Side-chain changes in a minibinder against a bacterial cell wall ligase

The target was UDP-N-acetylmuramoyl-tripeptide--D-alanyl-D-alanine ligase from Anaerococcus, an enzyme of peptidoglycan synthesis.

Target sequence: MKNISLIKKIEYEDDLSKPYPVTFNIDIGYDKAKARSIFNEIKEQSLLAQDILNLGNNSFTIHIPLTNIPKITKILLKYKFNFYGIYVVYDNYLEMKEVEDE

Starting minibinder, 82 residues: GEDEDEDEEDNYEIVPRIEVEEEPDKDRPGKKKWFVDAYLDIYKKNKKGEFVYIKRIFLPRIIAKNKKDLKKAIKNARVLEQ

The two are predicted to dock like this:
């Protein structure tokens, strides 16, 4: 019902340095060690807001400002992963903000 | 030496694209809403040194309910062009 709105405050908080959990949908397959090595490269470039990696067979989730998405995309493409999506978890953030506004 | 697990970042060009669509807001008669879409168009250098489009990656759509929020959504989408 209420969550159908989908345009809560998250896209309007406007702080470009605000980090979000961003999921890069890539085909990692067996090569999770390579994915972790790439995470360390990203960390060494100071692109991460938090030292958190959530890694699945088809997902690479990190916590970054949205302004870092193009650079992260280049890094992942450099390592020749098959790449088919980027998702930001806006809905979960908007839901939490709505509850707090009660 | 070239590594099989790695390409070069200079072989890729990432071009953000922004599209805005306006429509009447069915939930608020007499009002408008806007959809702001952002994409990453990915180009890869071919053997001739030319960048060729290979794919588009979509980011989540932003819905703006007033012009102030529309301006902010466009500004945030344009940050990807940095």
């Amino acid at each position: 019902m209420k969550n159908i709105s989908l345009i809560k405050k998250i896209e309007y908080e406007d702080d470009l340095s605000k980090p979000y959990p961003v999921t890069f949908n890539i085909d990692i397959g067996y090569d999770k060690a390579k994915a972790r090595s790439i995470f360390n490269e990203i960390k060494e470039q100071s692109l991460l807001a938090q030292d958190i990696l959530n890694l699945g067979n088809n997902s690479f989730t990190i916590h970054i400002p949205l302004t870092n998405i193009p650079k992260i995309t280049k890094i992942l493409l450099k390592y020749k992963f098959n790449f088919y999506g980027i998702y930001v978890v806006y809905d979960n953030y908007l839901e939490m903000k709505e509850v707090e506004d009660e | 030496g070239e590594d099989e697990d790695e390409d070069e970042e200079d072989n890729y060009e990432i071009v953000p694209r922004i599209e805005v669509e306006e429509e009447p807001d069915k939930d608020r008669p007499g009002k408008k809403k806007w959809f702001v879409d952002a994409y990453l168009d990915i180009y890869k250098k071919n053997k001739k040194g030319e960048f060729v489009y290979i794919k588009r990656i979509f980011l989540p759509r932003i819905i703006a309910k007033n012009k102030k929020d529309l301006k902010k959504a466009i500004k945030n989408a344009r940050v990807l062009e940095q």

The site centred on a helical stretch of the target from Leu66 to Tyr79, where nonpolar side chains mixed with lysines. It also took in Lys80, Phe83, the strand residues Gly85 and Ile86, and a loop running from Lys9 to Leu16. The binder faced this surface with an acidic N-terminal loop, three strands and a helix.

All structures and binding outcomes here were computed, with no measurement behind them. Each step was compared with the baseline, the best design up to that point.

Step 1. D69L replaced an aspartate in the binder's helix that had no steady contact with the target. The change was predicted to be tolerated, without gain, and the baseline stayed. The pose shifted and Leu69 met target Met96, but this nonpolar contact apparently brought no net benefit.

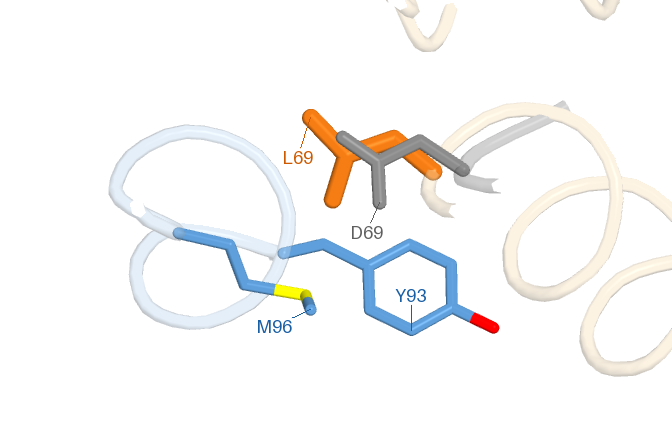
D69L near target Tyr93 and Met96, with the old binder laid onto the new pose and the old side chain in gray, the new one in orange and target residues in blue. Throughout, dashed lines are the polar contacts of just the one model drawn; the text goes by what most predictions agree on, which may be fewer bonds.

Step 2. D5Y altered a binder loop residue that grazed target Lys34, Lys78 and Tyr79. The variant came out level in the prediction and was not kept. In a shifted pose, Tyr5 found no lasting partner, which suggested that the aspartate's faint contacts had mattered little.

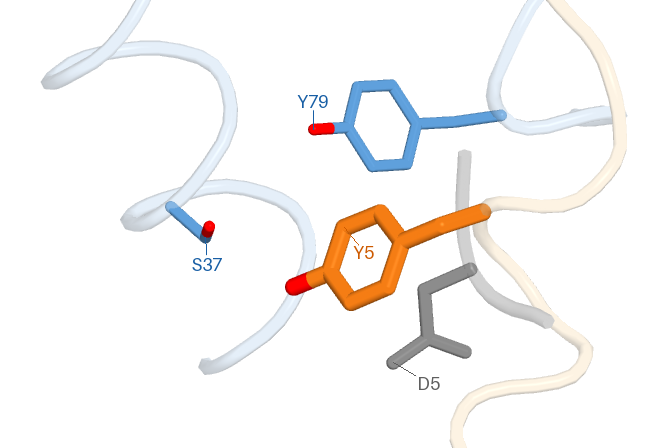
D5Y with target Ser37 and Tyr79, the old binder laid onto the new pose.

Step 3. E4R and D5T in the binder's loop were combined with L80D in its helix. All three old residues made only glancing contact with the target: Glu4 with Lys80, Asp5 with Lys34, Lys78 and Tyr79, and Leu80 with Leu66, Ile69 and Pro70. The result was a poorer predicted binder and was dropped. No reliable pose emerged. Removing acids near target lysines or placing a charge beside nonpolar residues could each have been costly.

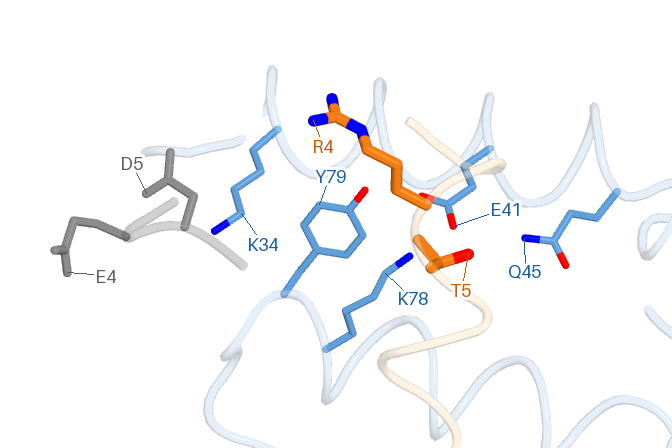
D5T and E4R laid onto the earlier pose, with target Lys34, Glu41, Gln45, Lys78 and Tyr79.

Step 4. I63Y changed a residue of the binder's third strand that rested on target Ile7. By the score it was equivalent, so the baseline stood. Tyr63 lay against target Lys9 and formed a backbone-to-backbone hydrogen bond with Ile10. Binder Leu59 reached target Ile69, and binder Asn76 took over from Val79 against target Leu16. The contacts seemed to have been rearranged at about equal value.

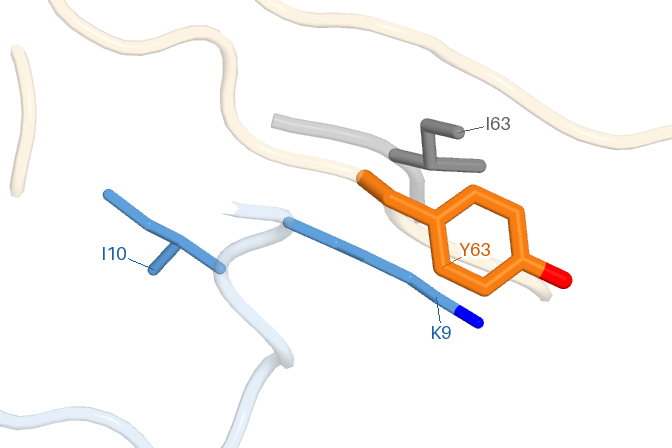
I63Y with target Lys9 and Ile10, the old binder laid onto the new pose.

Step 5. Y12W, I14K and L40P changed the binder's first two strands. Tyr12 had leaned on target Leu77, Ile14 had covered target Pro70, Thr73 and Lys74, and Leu40 had brushed target Ile69, Thr73 and Ile86. The set was predicted to be damaging and was discarded. The variant could not be placed with confidence. Lys14 may have been repelled by target Lys74, proline lacks the amide hydrogen used in strand pairing, and tryptophan needs extra room, but these effects were not separated.

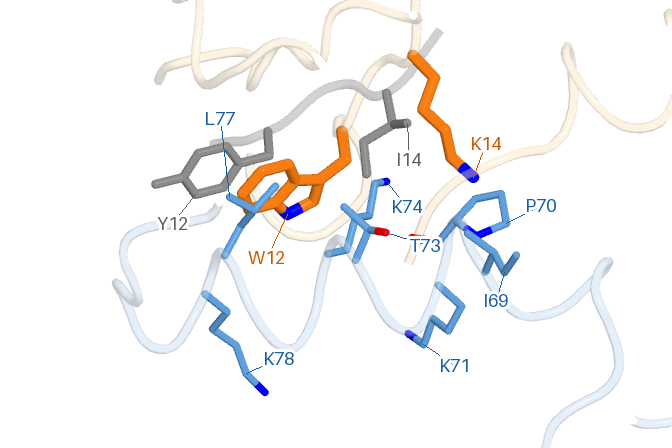
I14K and Y12W laid onto the earlier pose, with target residues including Pro70, Thr73, Lys74 and Leu77.

Step 6. L80K replaced the binder helix leucine that lightly touched target Leu66, Ile69 and Pro70. It came out behind in the prediction, and leucine was retained. There was no dependable pose to inspect. Since variants with either charge here had fared worse, a reasonable inference was that this nonpolar patch suited an uncharged partner.

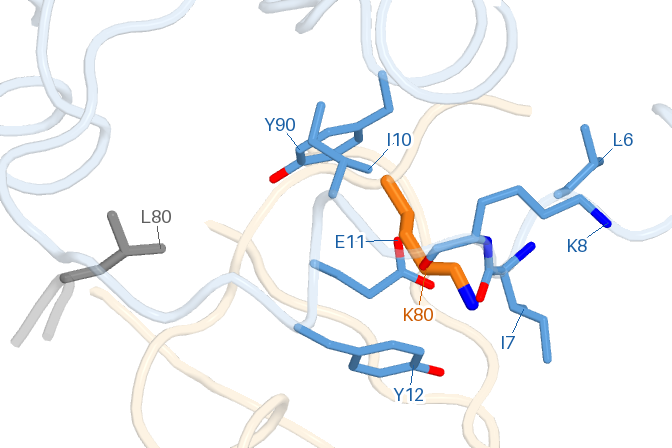
L80K laid onto the earlier pose, with target residues including Ile7, Ile10, Tyr12 and Tyr90.

Step 7. E9D, I14V and D69E were made together. Binder loop residue Glu9 had formed a salt bridge with target Lys71, touched Lys74 and Lys78, and sat near the like charge of Glu41. Ile14 lay on target Pro70, Thr73 and Lys74, while Asp69 had no steady partner. The combination was predicted to be tolerated but was not adopted. In a shifted pose, Asp9 lost the salt bridge yet stayed by target Glu41 and Lys78, Val14 kept the isoleucine's partners, and Glu69 remained free. Binder Asn76 gained target Ile10, while binder Asp7 lost its packing and backbone hydrogen bond with target Lys78. Gains and losses may have cancelled.

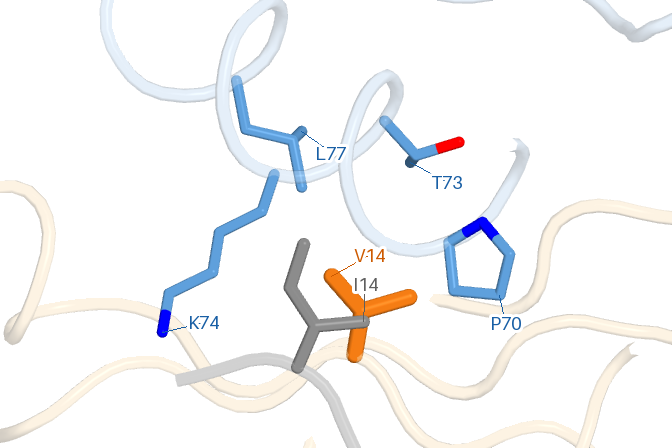
I14V with target Pro70, Thr73, Lys74 and Leu77.

Step 8. F58Y added a hydroxyl to a ring on the binder's third strand that skimmed target Ile86. The variant was neither a better nor a poorer predicted binder, and the baseline held. Tyr58 made only marginal contact with target Gly85 and Ile86, probably too little for the hydroxyl to matter.

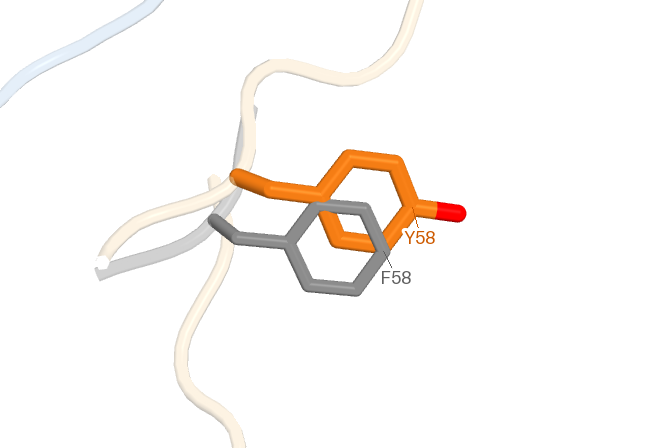
F58Y, with no target residue close enough to be drawn.

Step 9. I62K put a charge at a third-strand position of the binder that lacked a steady target contact. It came out about even in the prediction and was not carried forward. Its pose was uncertain, however, so the tie was weak evidence that lysine fitted there.

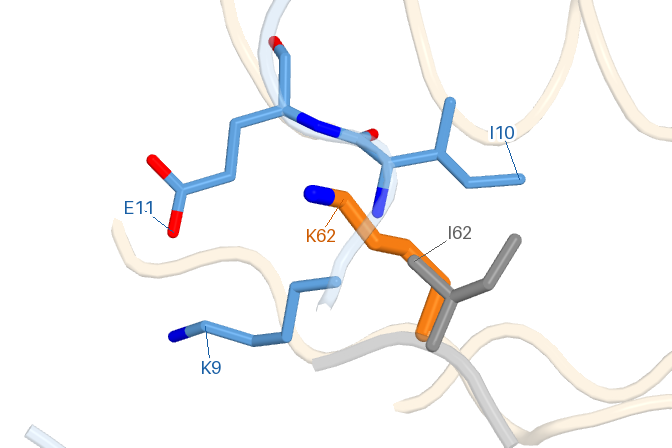
I62K with target Lys9, Ile10 and Glu11.

Step 10. D7A, Y12M and I57S changed the binder's loop and its first and third strands. Asp7 had touched target Lys78 and Lys80, with a backbone hydrogen bond to the former. Tyr12 had met target Leu77, and Ile57 had lain across target Phe83, Gly85 and Ile86. The variant was inferior by the score and was set aside. It gave no trustworthy pose. Loss of the acid, the aromatic ring or the branched nonpolar side chain could each have contributed.

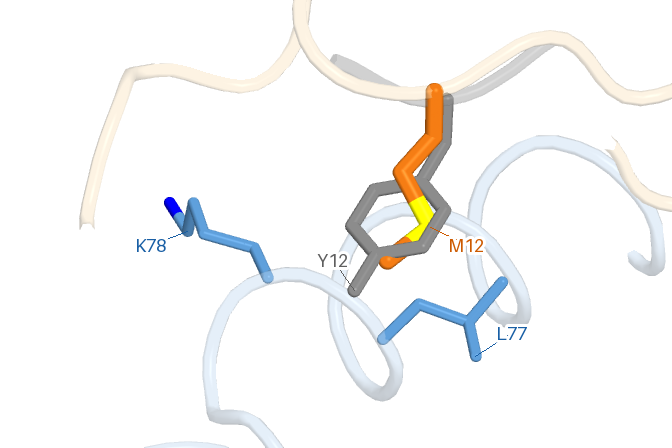
Y12M laid onto the earlier pose, with target Leu77 and Lys78.

Step 11. I14V alone shortened the binder's first-strand residue that sat on target Pro70, Thr73 and Lys74. The change was predicted to be advantageous, and this variant became the baseline. Val14 kept the same partners. Elsewhere, binder Asn76 gained target Ile10 and binder Val79 gained target Leu66, while binder Lys55 lost its hydrogen bond to the backbone of target Phe83. The local contacts did not explain the gain, though a smaller side chain may have let the binder's helix settle closer. The accompanying changes in step 7 had apparently masked this benefit.

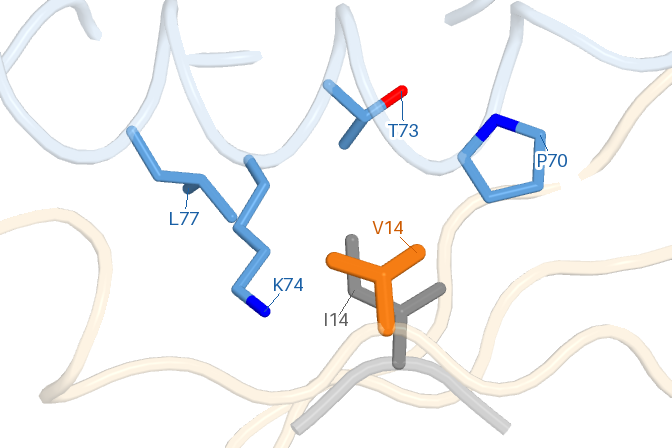
I14V beside target Pro70, Thr73, Lys74 and Leu77.

Step 12. V14S exchanged that valine, still against target Pro70, Thr73 and Lys74, for a small polar residue. The variant fell behind in the prediction, so valine stayed. No pose could be assigned confidently. Serine offers less nonpolar surface and favors strands less than valine does, and either property could explain the decline.

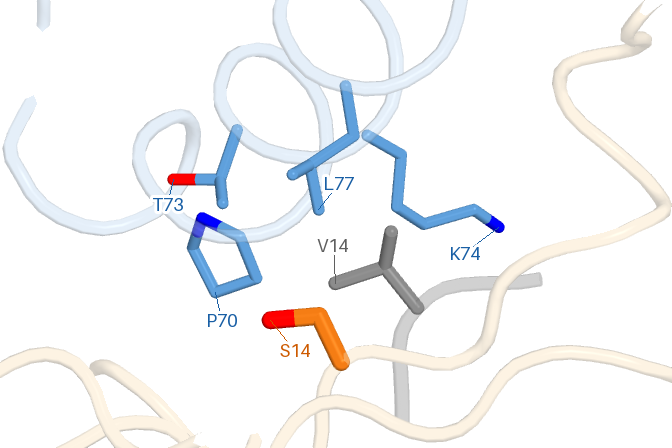
V14S with target Pro70, Thr73, Lys74 and Leu77.

Step 13. D7Q removed the charge from the binder loop residue lying against target Lys78 and Lys80. This made a poorer predicted binder, and aspartate was kept. The pose moved and Gln7 held no steady contact. Binder Glu9 drew away from target Glu41 and Lys74, and binder Asn76 left target Ile10. The acid had probably helped to tether the loop beside the lysines.

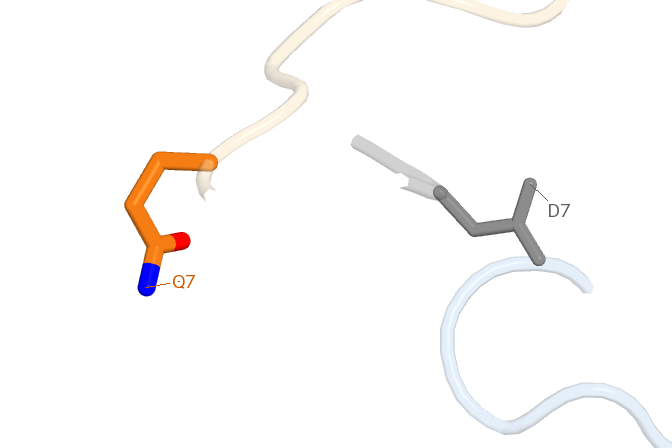
D7Q, the old binder laid onto the new pose, with no target residue near enough to be drawn.

Step 14. E13F, P60D and V79D were combined. In the binder, Glu13 on the first strand had no steady partner, Pro60 on the third touched target Tyr87, and Val79 in the helix nestled against target Leu16, Leu66 and Thr67. The set was predicted to be severely damaging and was rejected. It yielded no reliable pose. Burying a carboxylate among leucines is costly, which made V79D a plausible cause, but none of these changes was tested alone.

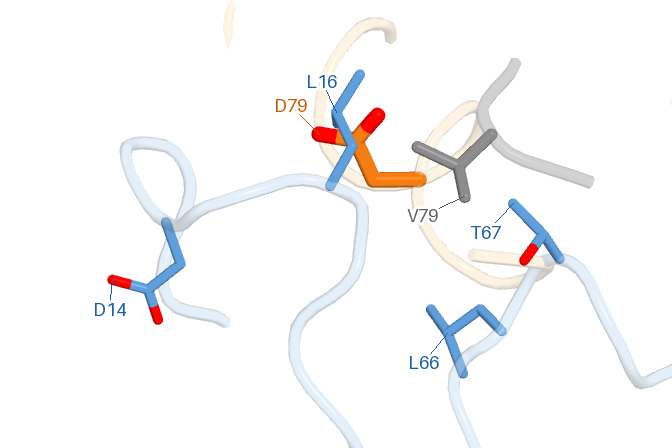
V79D laid onto the earlier pose, with target Asp14, Leu16, Leu66 and Thr67.

Step 15. P60F replaced the binder's third-strand proline, which rested on target Tyr87. The variant came out far ahead in the prediction and became the baseline. The pose shifted, and Phe60 fitted against target Ile10, Leu16 and Leu66. Binder Pro16 and Leu40 gained target Pro70, and binder Asp7 formed a salt bridge with target Lys80 while losing its packing against Lys78. Binder Asn76 and Val79 gave up target Ile10 and Leu66, respectively. The large ring most likely covered a hydrophobic cluster that proline could not reach, and removing proline may also have eased the strand.

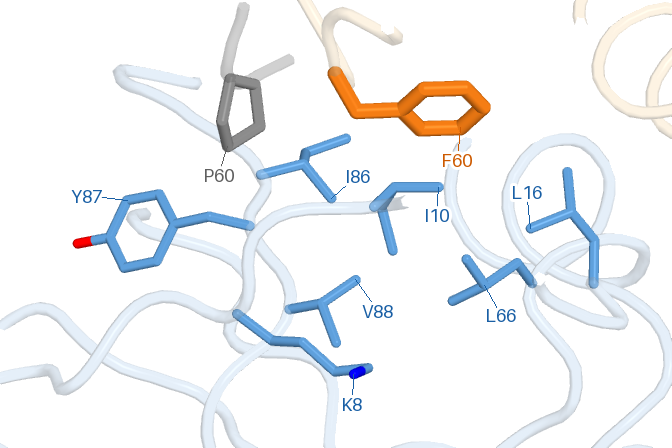
P60F with target residues including Ile10, Leu16, Leu66 and Tyr87.

Step 16. E6K, E13D and D69Q changed the binder's loop, first strand and helix. In the baseline, Glu6 had no steady contact, Glu13 grazed target Lys74, and Asp69 lay against target Tyr12. The variant was superior by the score, and all three changes were kept. Lys6 reached target Lys78 and Tyr79, Asp13 had no steady partner, and Gln69 remained on target Tyr12. Binder Lys72 also gained target Glu13. The added packing may have helped, but no single change could be credited.

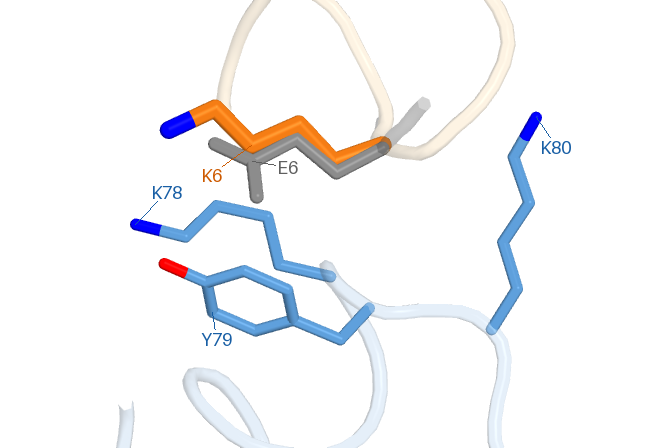
E6K with target Lys78, Tyr79 and Lys80.

The design from step 16 was the best overall, carrying E6K, E13D, I14V, P60F and D69Q. It was a far better predicted binder than the start, and its interface was modelled with confidence.

Final sequence: GEDEDKDEEDNYDVVPRIEVEEEPDKDRPGKKKWFVDAYLDIYKKNKKGEFVYIKRIFLFRIIAKNKKQLKKAIKNARVLEQ

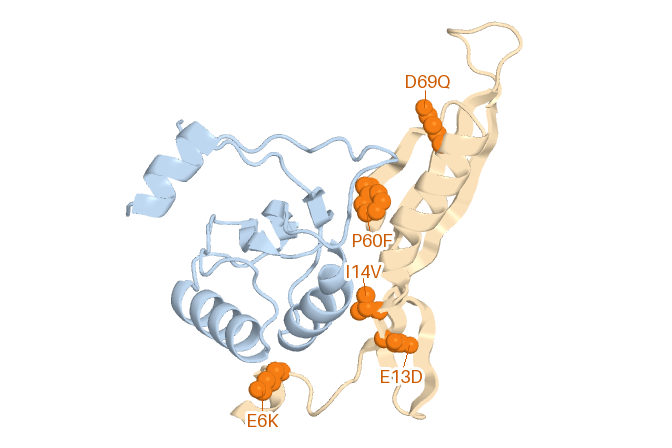
The whole final complex, with the target in pale blue, the binder in pale orange and side chains that differ from the start as orange spheres.

For this target, the predictions favored nonpolar side chains of suitable size at two binder positions above all. Position 60 did best with a large aromatic ring against target Ile10, Leu16 and Leu66. Position 14 did best with a compact valine against target Pro70, Thr73 and Lys74, ahead of both isoleucine and serine. Around these, binder Tyr12 and Ile42 covered target Leu77, binder Ile57 lay on target Phe83, Gly85 and Ile86, and binder Val79 and Leu80 met the patch formed by target Leu16, Leu66 and Thr67. Of these surrounding residues, only Leu80 was tested alone.

Among polar contacts, the predictions favored an acid at binder position 7, beside target Lys78 and Lys80. The final model also had hydrogen bonds from binder Lys55 and Asn76 to the target backbone, although neither residue was varied. Single changes at binder positions 5, 58, 63 and 69 made little difference. The predictions argued against a charge at position 80, a small polar residue at 14 and loss of the acid at 7. Less certainly, because the changes came in groups, they also argued against lysine at 14, proline at 40, serine at 57 and aspartate at 60 or 79.